# Mutations in a minibinder against a Geodermatophilaceae polyketide cyclase

The target was a Geodermatophilaceae protein annotated as polyketide cyclase / dehydrase and lipid transport.

Target sequence: MRMRCGFTTEASAEQVLRAYTDFTDRRLETWRDTLRPEDFAVVDVGDTWAVVREGSLRMGVVLRYEWDDPGGVRWTLLESTFCQRGAGRLTVTPREEGGARVEIAIEEHGPKGVLGPVVLALKGLLGPHVLARASKRSLDRFAREDRAAS

Starting binder sequence: DELDEFYRFVQDMLDELGDDFPPDFRRAVRRAVDAFRRRGIDEAELDRAYRRYRSPDALRRFKDALLAALRRR

Co-folded model of the target and the binder:
Amino acid sequence: MRMRCGFTTEASAEQVLRAYTDFTDRRLETWRDTLRPEDFAVVDVGDTWAVVREGSLRMGVVLRYEWDDPGGVRWTLLESTFCQRGAGRLTVTPREEGGARVEIAIEEHGPKGVLGPVVLALKGLLGPHVLARASKRSLDRFAREDRAAS
Amino acid sequence: DELDEFYRFVQDMLDELGDDFPPDFRRAVRRAVDAFRRRGIDEAELDRAYRRYRSPDALRRFKDALLAALRRR
Repeated sequence: MRMRCGFTTEASAEQVLRAYTDFTDRRLETWRDTLRPEDFAVVDVGDTWAVVREGSLRMGVVLRYEWDDPGGVRWTLLESTFCQRGAGRLTVTPREEGGARVEIAIEEHGPKGVLGPVVLALKGLLGPHVLARASKRSLDRFAREDRAAS
Repeated sequence: DELDEFYRFVQDMLDELGDDFPPDFRRAVRRAVDAFRRRGIDEAELDRAYRRYRSPDALRRFKDALLAALRRR
């Protein structure tokens, strides 16, 4: 399965990168529409990388995020209940009129178990729209809340 | 239970779709998953529901994956 989406946000490029690379408990607040506390645990974190568990034991992943390149975030699938291999990439570009353009690309391959093929097919069918819509809502809110706090 | 987690995942995705997708499209996906839950997918009914969507191969792949999964249950 390969999917891509793009959207614009009120958040600046810096705010987008900060929102995606914050692996403190603030991540649960920023992404509260899609990330539940019981479905998130930090396994390890460094200066420009993090390893996290997302989802449940029955349907979840372990991801390694890396952000040592400017303007983007990458992740690789270390473990998954529904596929063998995966990777993703986010790039962000400032907009002249303010805010940023965000592009996301995801690949997931080697479906596992009875439901793996269905999960990947559904992500390919609905994922681009769902991901863009949910991410834009969270980032626009983050930008407004960040502005209010400063 | 893996099936319960799968149904929650589907419901979360459908809820996020909002009004940007045609209501008939969302309904067709929901009906396919409900039929899978009941262990009974009428392929002709599903084909009729999907016929008017100018969907790429993604909708066909989703249908095929559901039918294959049903055979394995």

All structures and effects described here are unverified predictions from a structural model, not measurements.

## Contacts with target H129 and M59

The first design combined F21->A and L66->I. In the starting binder, the initial reference, F21 lay against target H129 and L66 against target V118. From what the model said, the pair likely diminished binding. Neither new residue kept a steady contact, and binder V10, A65 and R72 also lost contacts. Alanine was probably too short to reach H129, although either mutation could have been responsible.

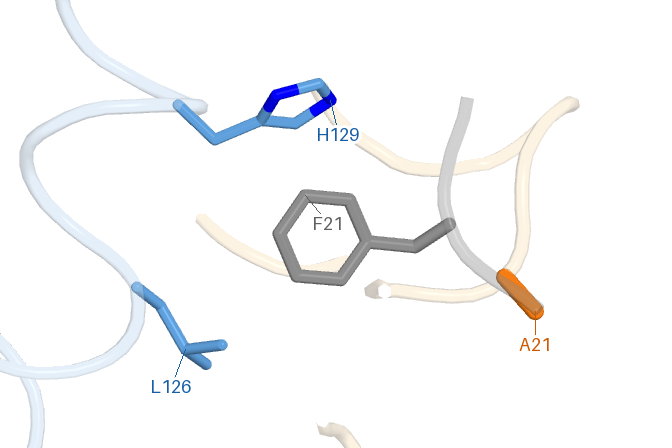
Close-up of F21->A near target L126 and H129, with the old side chain in gray, the new one in orange and target residues in blue. Dashes in these pictures mark polar contacts in a single prediction; a bond that most other predictions lack is treated as absent in the text.

The next design carried L17->V, F21->I and P56->N. L17 had touched target L126, H129 and V130, F21 had touched H129, and P56 had no steady target contact. With these mutations applied, predicted binding went up, and the design became the reference. V17 kept H129 and V130, I21 kept H129, and binder L14 now reached target L126, while N56 remained off the interface. Compact branched side chains may have let the neighboring residues fit more closely.

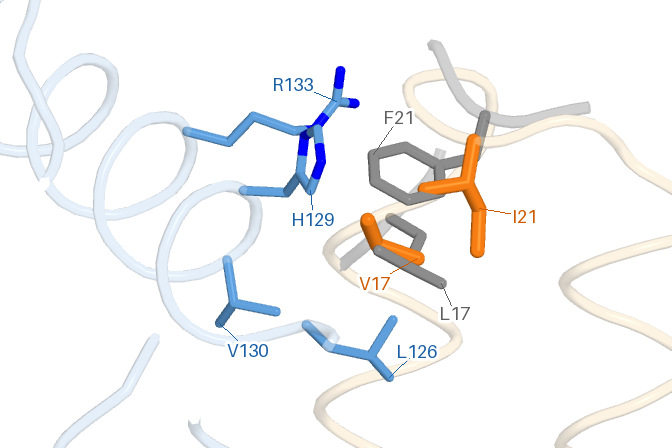
Close-up of L17->V and F21->I with target L126, H129, V130 and R133.

E5->D was then paired with Y50->H. E5 had hydrogen-bonded to target S56 and rested on M59, whereas Y50 had no steady contact. Put simply, the pair was predicted to make the binder stick less tightly. D5 retained the hydrogen bond but lost M59, plausibly because aspartate is one carbon shorter. H50 stayed clear of the target, though an effect on the binder's fold could not be excluded.

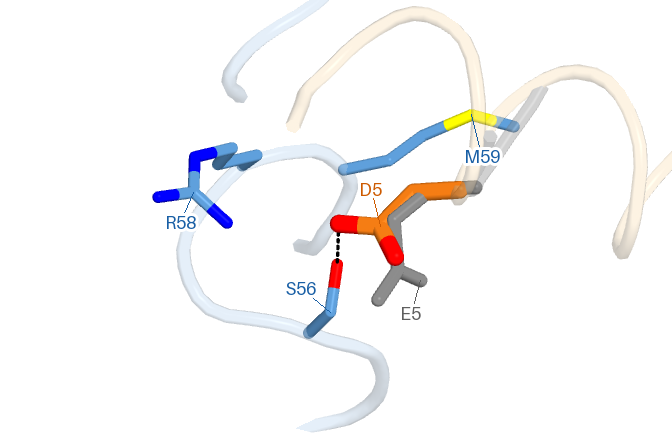
Close-up of E5->D with target S56, R58 and M59.

## Binder helix 1 and the chain ends

F6->V and V10->I altered two residues on helix 1. F6 had covered target L115, V118 and V119, and V10 had met L122. According to the model, binding was likely much diminished, and the reference stood. I10 still met L122, but V6 lost V118, and binder I21 came away from target H129. Valine probably could not fill the space of the ring, and the larger residue at position 10 may have added strain.

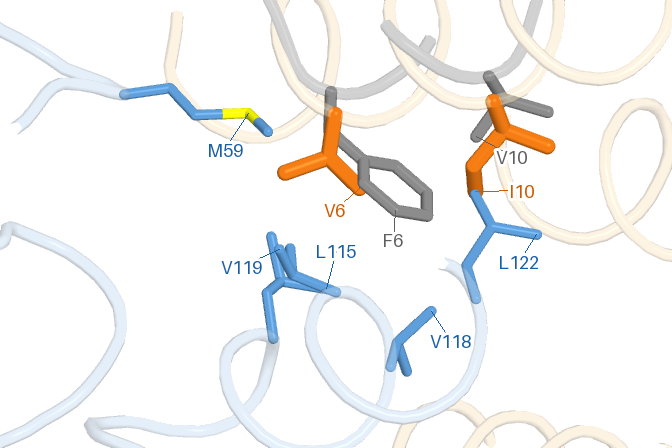
Close-up of F6->V and V10->I with target M59, L115, V118, V119 and L122.

Another design joined V10->I with E16->R and R72->F. V10 had touched target L122 and R72 target V114. E16 had lain against target V130, R133 and A134, with hydrogen bonds to the latter two and a salt bridge to R137. When the three were applied, predicted binding fell sharply, and the model could not place the binder reliably. Putting a positive charge beside two target arginines was a plausible cause, but it was not tested alone.

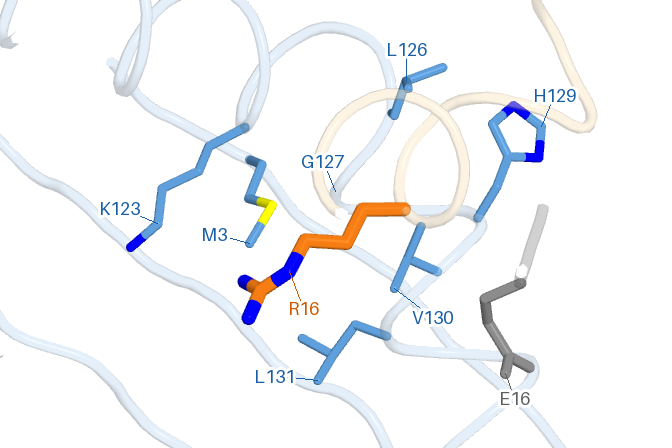
Close-up of E16->R, with the variant laid onto the reference pose, near target residues including L126, H129, V130 and L131.

At the N-terminus, D1->R was combined with E2->Y. D1 had only grazed target R58, while E2 had contacted R58 and L115. In short, the binder was expected to hold the target less tightly. Y2 kept both contacts and added M59, but R1 brought its positive charge close to R58. Repulsion, together with the removal of two acidic groups, probably outweighed the added packing.

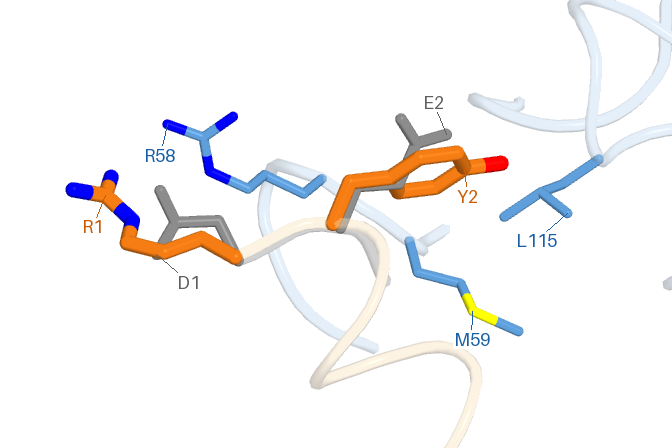
Close-up of D1->R and E2->Y with target R58, M59 and L115.

F9->V, R72->L and R73->T were introduced together. F9 had sat among target M59, L122 and K123, R72 had rested on V114, and R73 had just brushed V114. The model indicated a large loss of binding and gave no dependable arrangement of the complex. Shrinking F9 may have left a gap in the nonpolar interface, although the C-terminal mutations could also have contributed.

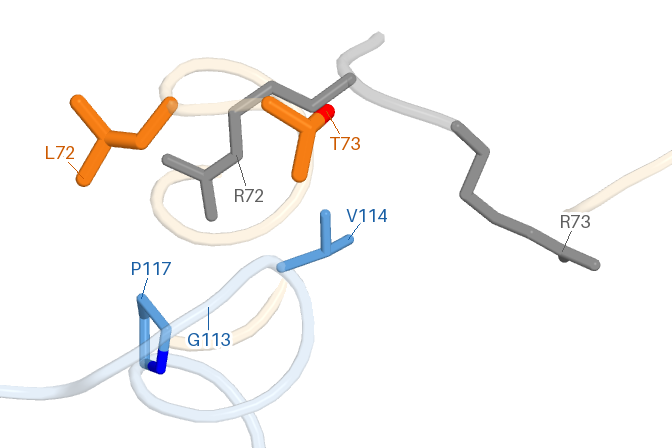
Close-up of R72->L and R73->T, with the variant laid onto the reference pose, near target G113, V114 and P117.

## Contacts with target V114, L115 and R133

A69->E and R72->V changed two helix 4 residues that had both leaned on target V114. With this pair in place, computed binding went down steeply. Neither replacement held a steady contact, and binder V10, L14 and I21 lost theirs as well, suggesting that the whole binder had shifted. A carboxylate suits a nonpolar neighbor poorly, and valine has less reach than arginine and is less favorable in a helix.

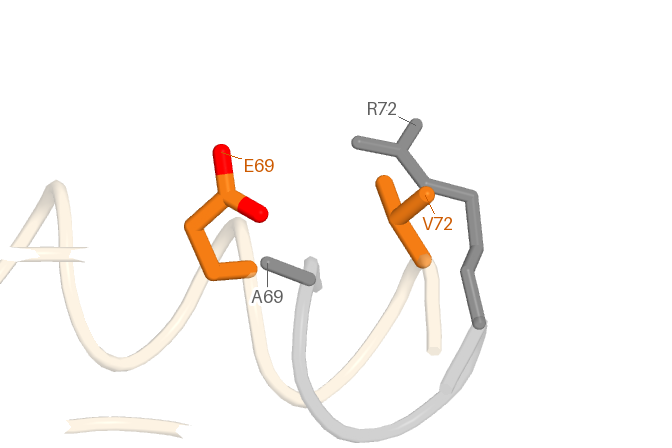
Close-up of A69->E and R72->V, with the reference binder laid onto the new pose and no target residues drawn.

D20->S was tested with F36->L. D20 had formed a salt bridge with target R133, and F36 had contacted target L115. Put simply, the modelled binder stuck far less tightly. S20 only skimmed H129 and R133, L36 hardly reached L115, and binder L66 lost target V118. The design had given up both a charge pair and a nonpolar contact, and either loss might explain the result.

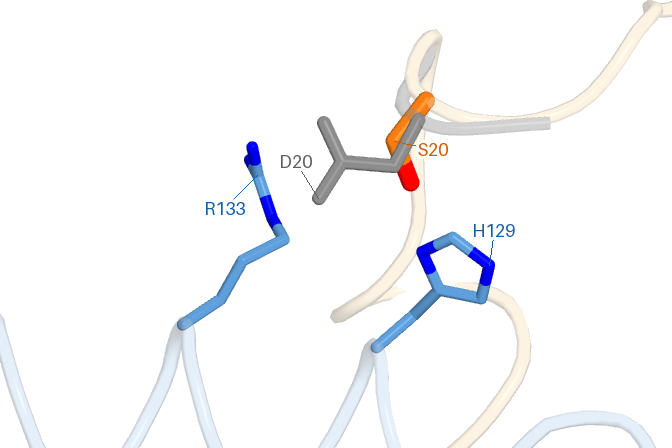
Close-up of D20->S with target H129 and R133.

The following design comprised D1->M, E5->D, V10->A and E45->D. D1 had been in marginal contact with target R58, E5 had engaged S56 and M59, V10 had touched L122, and E45 had no steady contact. From what the model said, the set likely enhanced binding, and it became the reference.

M1 lay against target M59, L115 and V119, while binder E2, L3 and F6 withdrew from L115. D5 contacted R58 and M59, and D45 stayed off the target. A10 scarcely reached L122, but F6 now did. Methionine's flexible nonpolar chain appeared well suited to its patch, though no single mutation could be credited. Since E5->D had also appeared in a design predicted to be weaker, any effect it had seemed to depend on its companions.

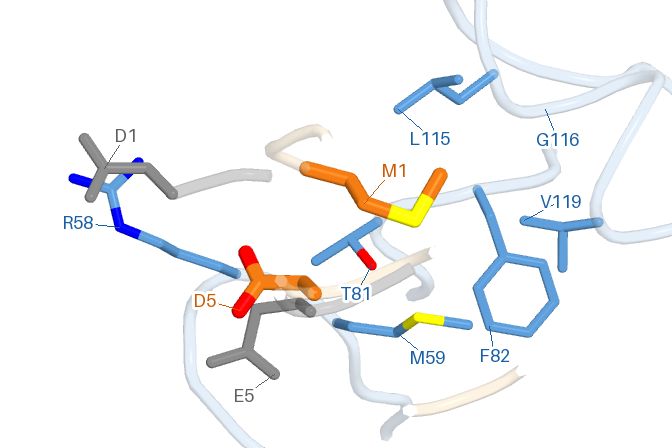
Close-up of D1->M and E5->D, with the previous reference laid onto the new pose, near target residues including R58, M59, L115 and V119.

## The target surface from A121 to R137

M13->G and V17->R were made together. M13 had spanned target L122, L126 and V130, and V17 had touched H129. Once both were applied, predicted binding dropped greatly, with no trustworthy placement of the binder. Glycine removes the side chain and tends to destabilize helices, while arginine would add bulk and positive charge near target R133. Either could have disrupted the fit.

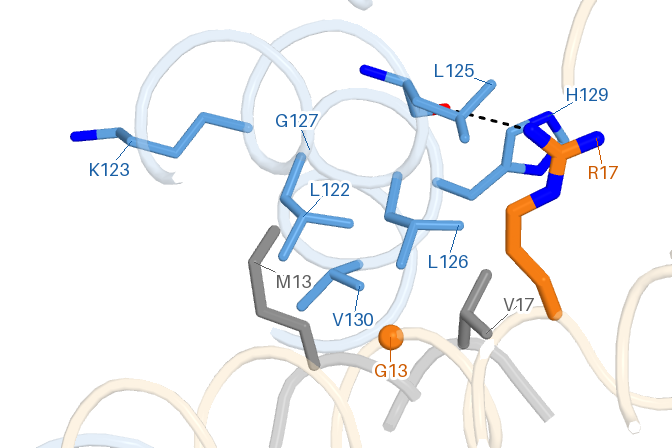
Close-up of M13->G and V17->R with target residues including L122, L126, H129 and V130.

A further design contained E2->K, F62->Y and R73->D. E2 had been salt-bridged to target R58, F62 had nestled against A121, L122 and L125, and R73 had lightly touched V114. Simply stated, the binder was predicted to stick much less tightly, and its position on the target became uncertain. Lysine would be expected to repel R58, and the tyrosine hydroxyl may have been hard to accommodate among nonpolar side chains.

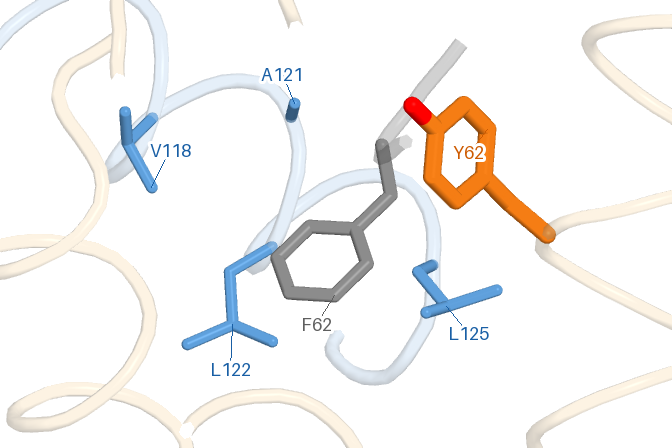
Close-up of F62->Y, with the variant laid onto the reference pose, near target V118, A121, L122 and L125.

E2->R, D5->I, E16->Y and F36->Y were combined next. E2 had paired with target R58, D5 had contacted R58 and M59, and F36 had met L115. E16 had engaged target V130, R133 and A134 and formed a salt bridge with R137. By the model's account, binding was likely greatly diminished, and no reliable complex emerged. Removing three acidic residues that faced target arginines probably cost much of the charge complementarity.

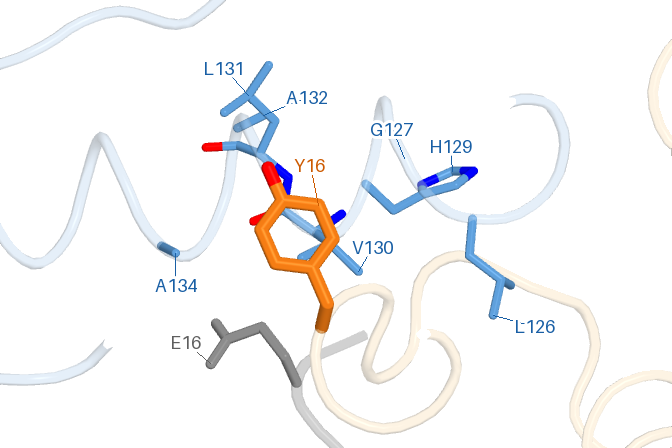
Close-up of E16->Y, with the variant laid onto the reference pose, near target residues including H129, V130 and A134.

## The target surface from V114 to L125

M1->D, Q11->L, V17->A and F25->M formed the next design. M1 had covered target M59, L115 and V119, V17 had touched H129, F25 had touched L125, and Q11 had no steady contact. With all four applied, predicted binding stayed about flat, and the reference was kept. D1 and A17 made only glancing contacts, and L11 and M25 made no steady ones. New packing of binder E2, D20 and I21 on target L115, R133 and L126, respectively, may have compensated. M1 therefore did not appear indispensable.

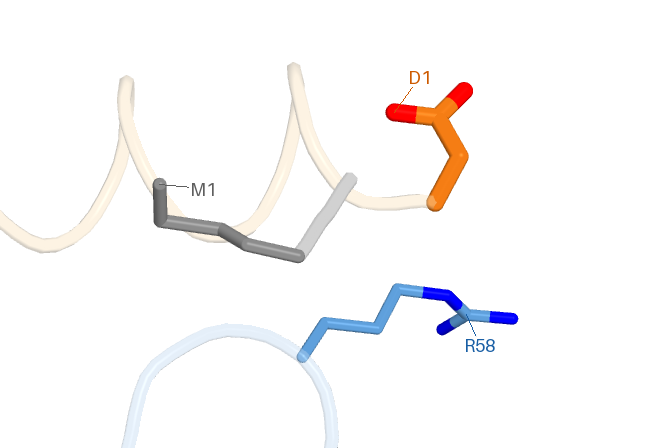
Close-up of M1->D, with the reference binder laid onto the new pose, beside target R58.

D5->K was paired with F6->I. D5 had lain against target R58 and M59, and F6 against V118, V119 and L122. Put simply, the pair left the binder with a far weaker predicted grip. K5 hydrogen-bonded to S56 but left R58 and M59, while I6 touched L115 and V119 and lost V118 and L122. As with valine earlier, a branched aliphatic residue seemed a poor substitute for the ring at position 6, although a lysine near R58 may have shared the blame.

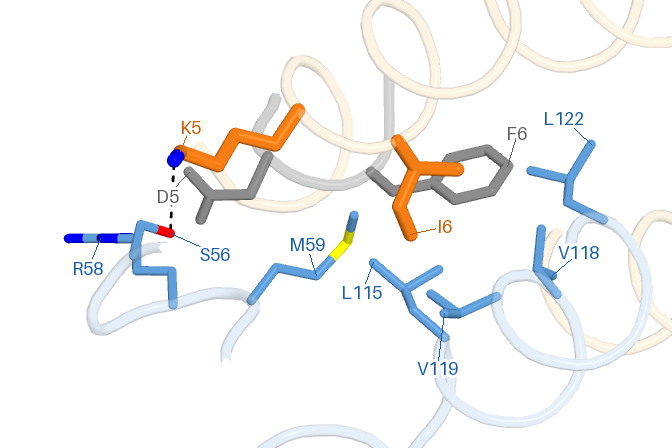
Close-up of D5->K and F6->I with target S56, R58, M59, L115, V118, V119 and L122.

I41->L was introduced with R73->Y. I41 had no steady target contact, and R73 had only brushed target V114. The model suggested that these mutations enhanced binding, and the design became the reference. Y73 settled against both V114 and L115, while L41 remained away from the target. An aromatic ring covering two nonpolar side chains was the likelier explanation, though it was not isolated.

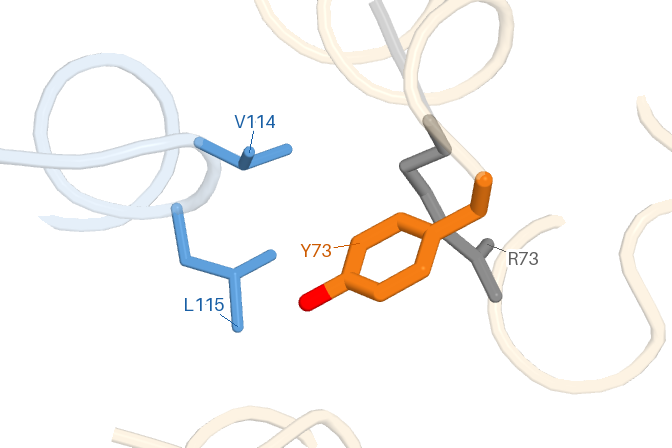
Close-up of R73->Y with target V114 and L115.

F25->M was then combined with L70->N. F25 had rested on target L125, and L70 had no steady contact. With both applied, predicted binding went up, and this design became the reference. M25 only grazed L125, and N70 stayed off the target. Binder F9 gained target V119 and F62 gained V118, while binder V29 and L66 lost L125 and V118, respectively. These exchanges suggested some repacking but did not clearly explain the gain.

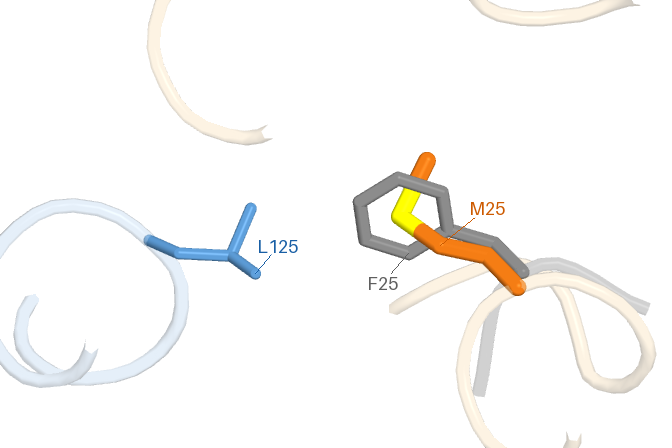
Close-up of F25->M with target L125.

## The complex and the target's preferences

The design that added F25->M and L70->N was the best overall, with a confidently modelled interface and far better predicted binding than the start. It also retained D1->M, E5->D, V10->A, L17->V, F21->I, I41->L, E45->D, P56->N and R73->Y.

Final binder sequence: MELDDFYRFAQDMLDEVGDDIPPDMRRAVRRAVDAFRRRGLDEADLDRAYRRYRSNDALRRFKDALLAANRRY

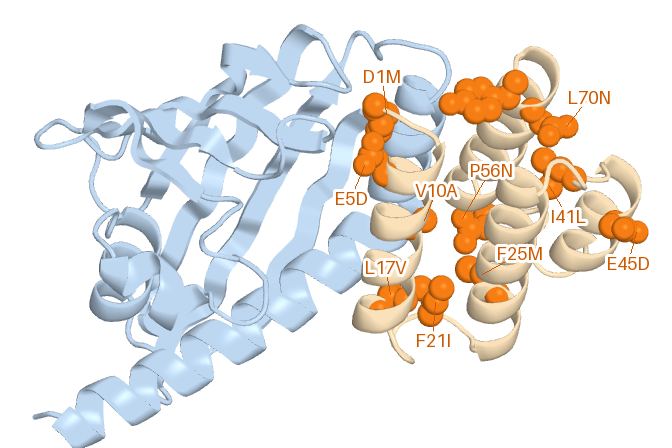
The whole final complex, with the target in pale blue, the binder in pale orange and side chains that differ from the start as orange spheres.

Because every design carried several mutations, the preferences at individual positions remained inferences. The predictions favored a nonpolar binder face over the target helices from L115 to V130, carried by phenylalanines at binder positions 6, 9, 36 and 62 and methionine at 13. They also favored compact nonpolar residues at 10, 17 and 21, such as alanine, valine and isoleucine, respectively. At the chain ends, R72 and an aromatic residue at 73 suited target V114 and L115, while methionine at 1 was useful packing but appeared optional.

Around this face, the predictions favored acidic residues facing the target's arginines: binder positions 2 and 5 near R58, 16 near R137, and 20 near R133. They disfavored designs that put positive charges near those arginines, shrank the residues at 6, 9, 13 or 36, enlarged position 10, replaced R72, or brought polar groups to the nonpolar contacts at 36, 62 and 69.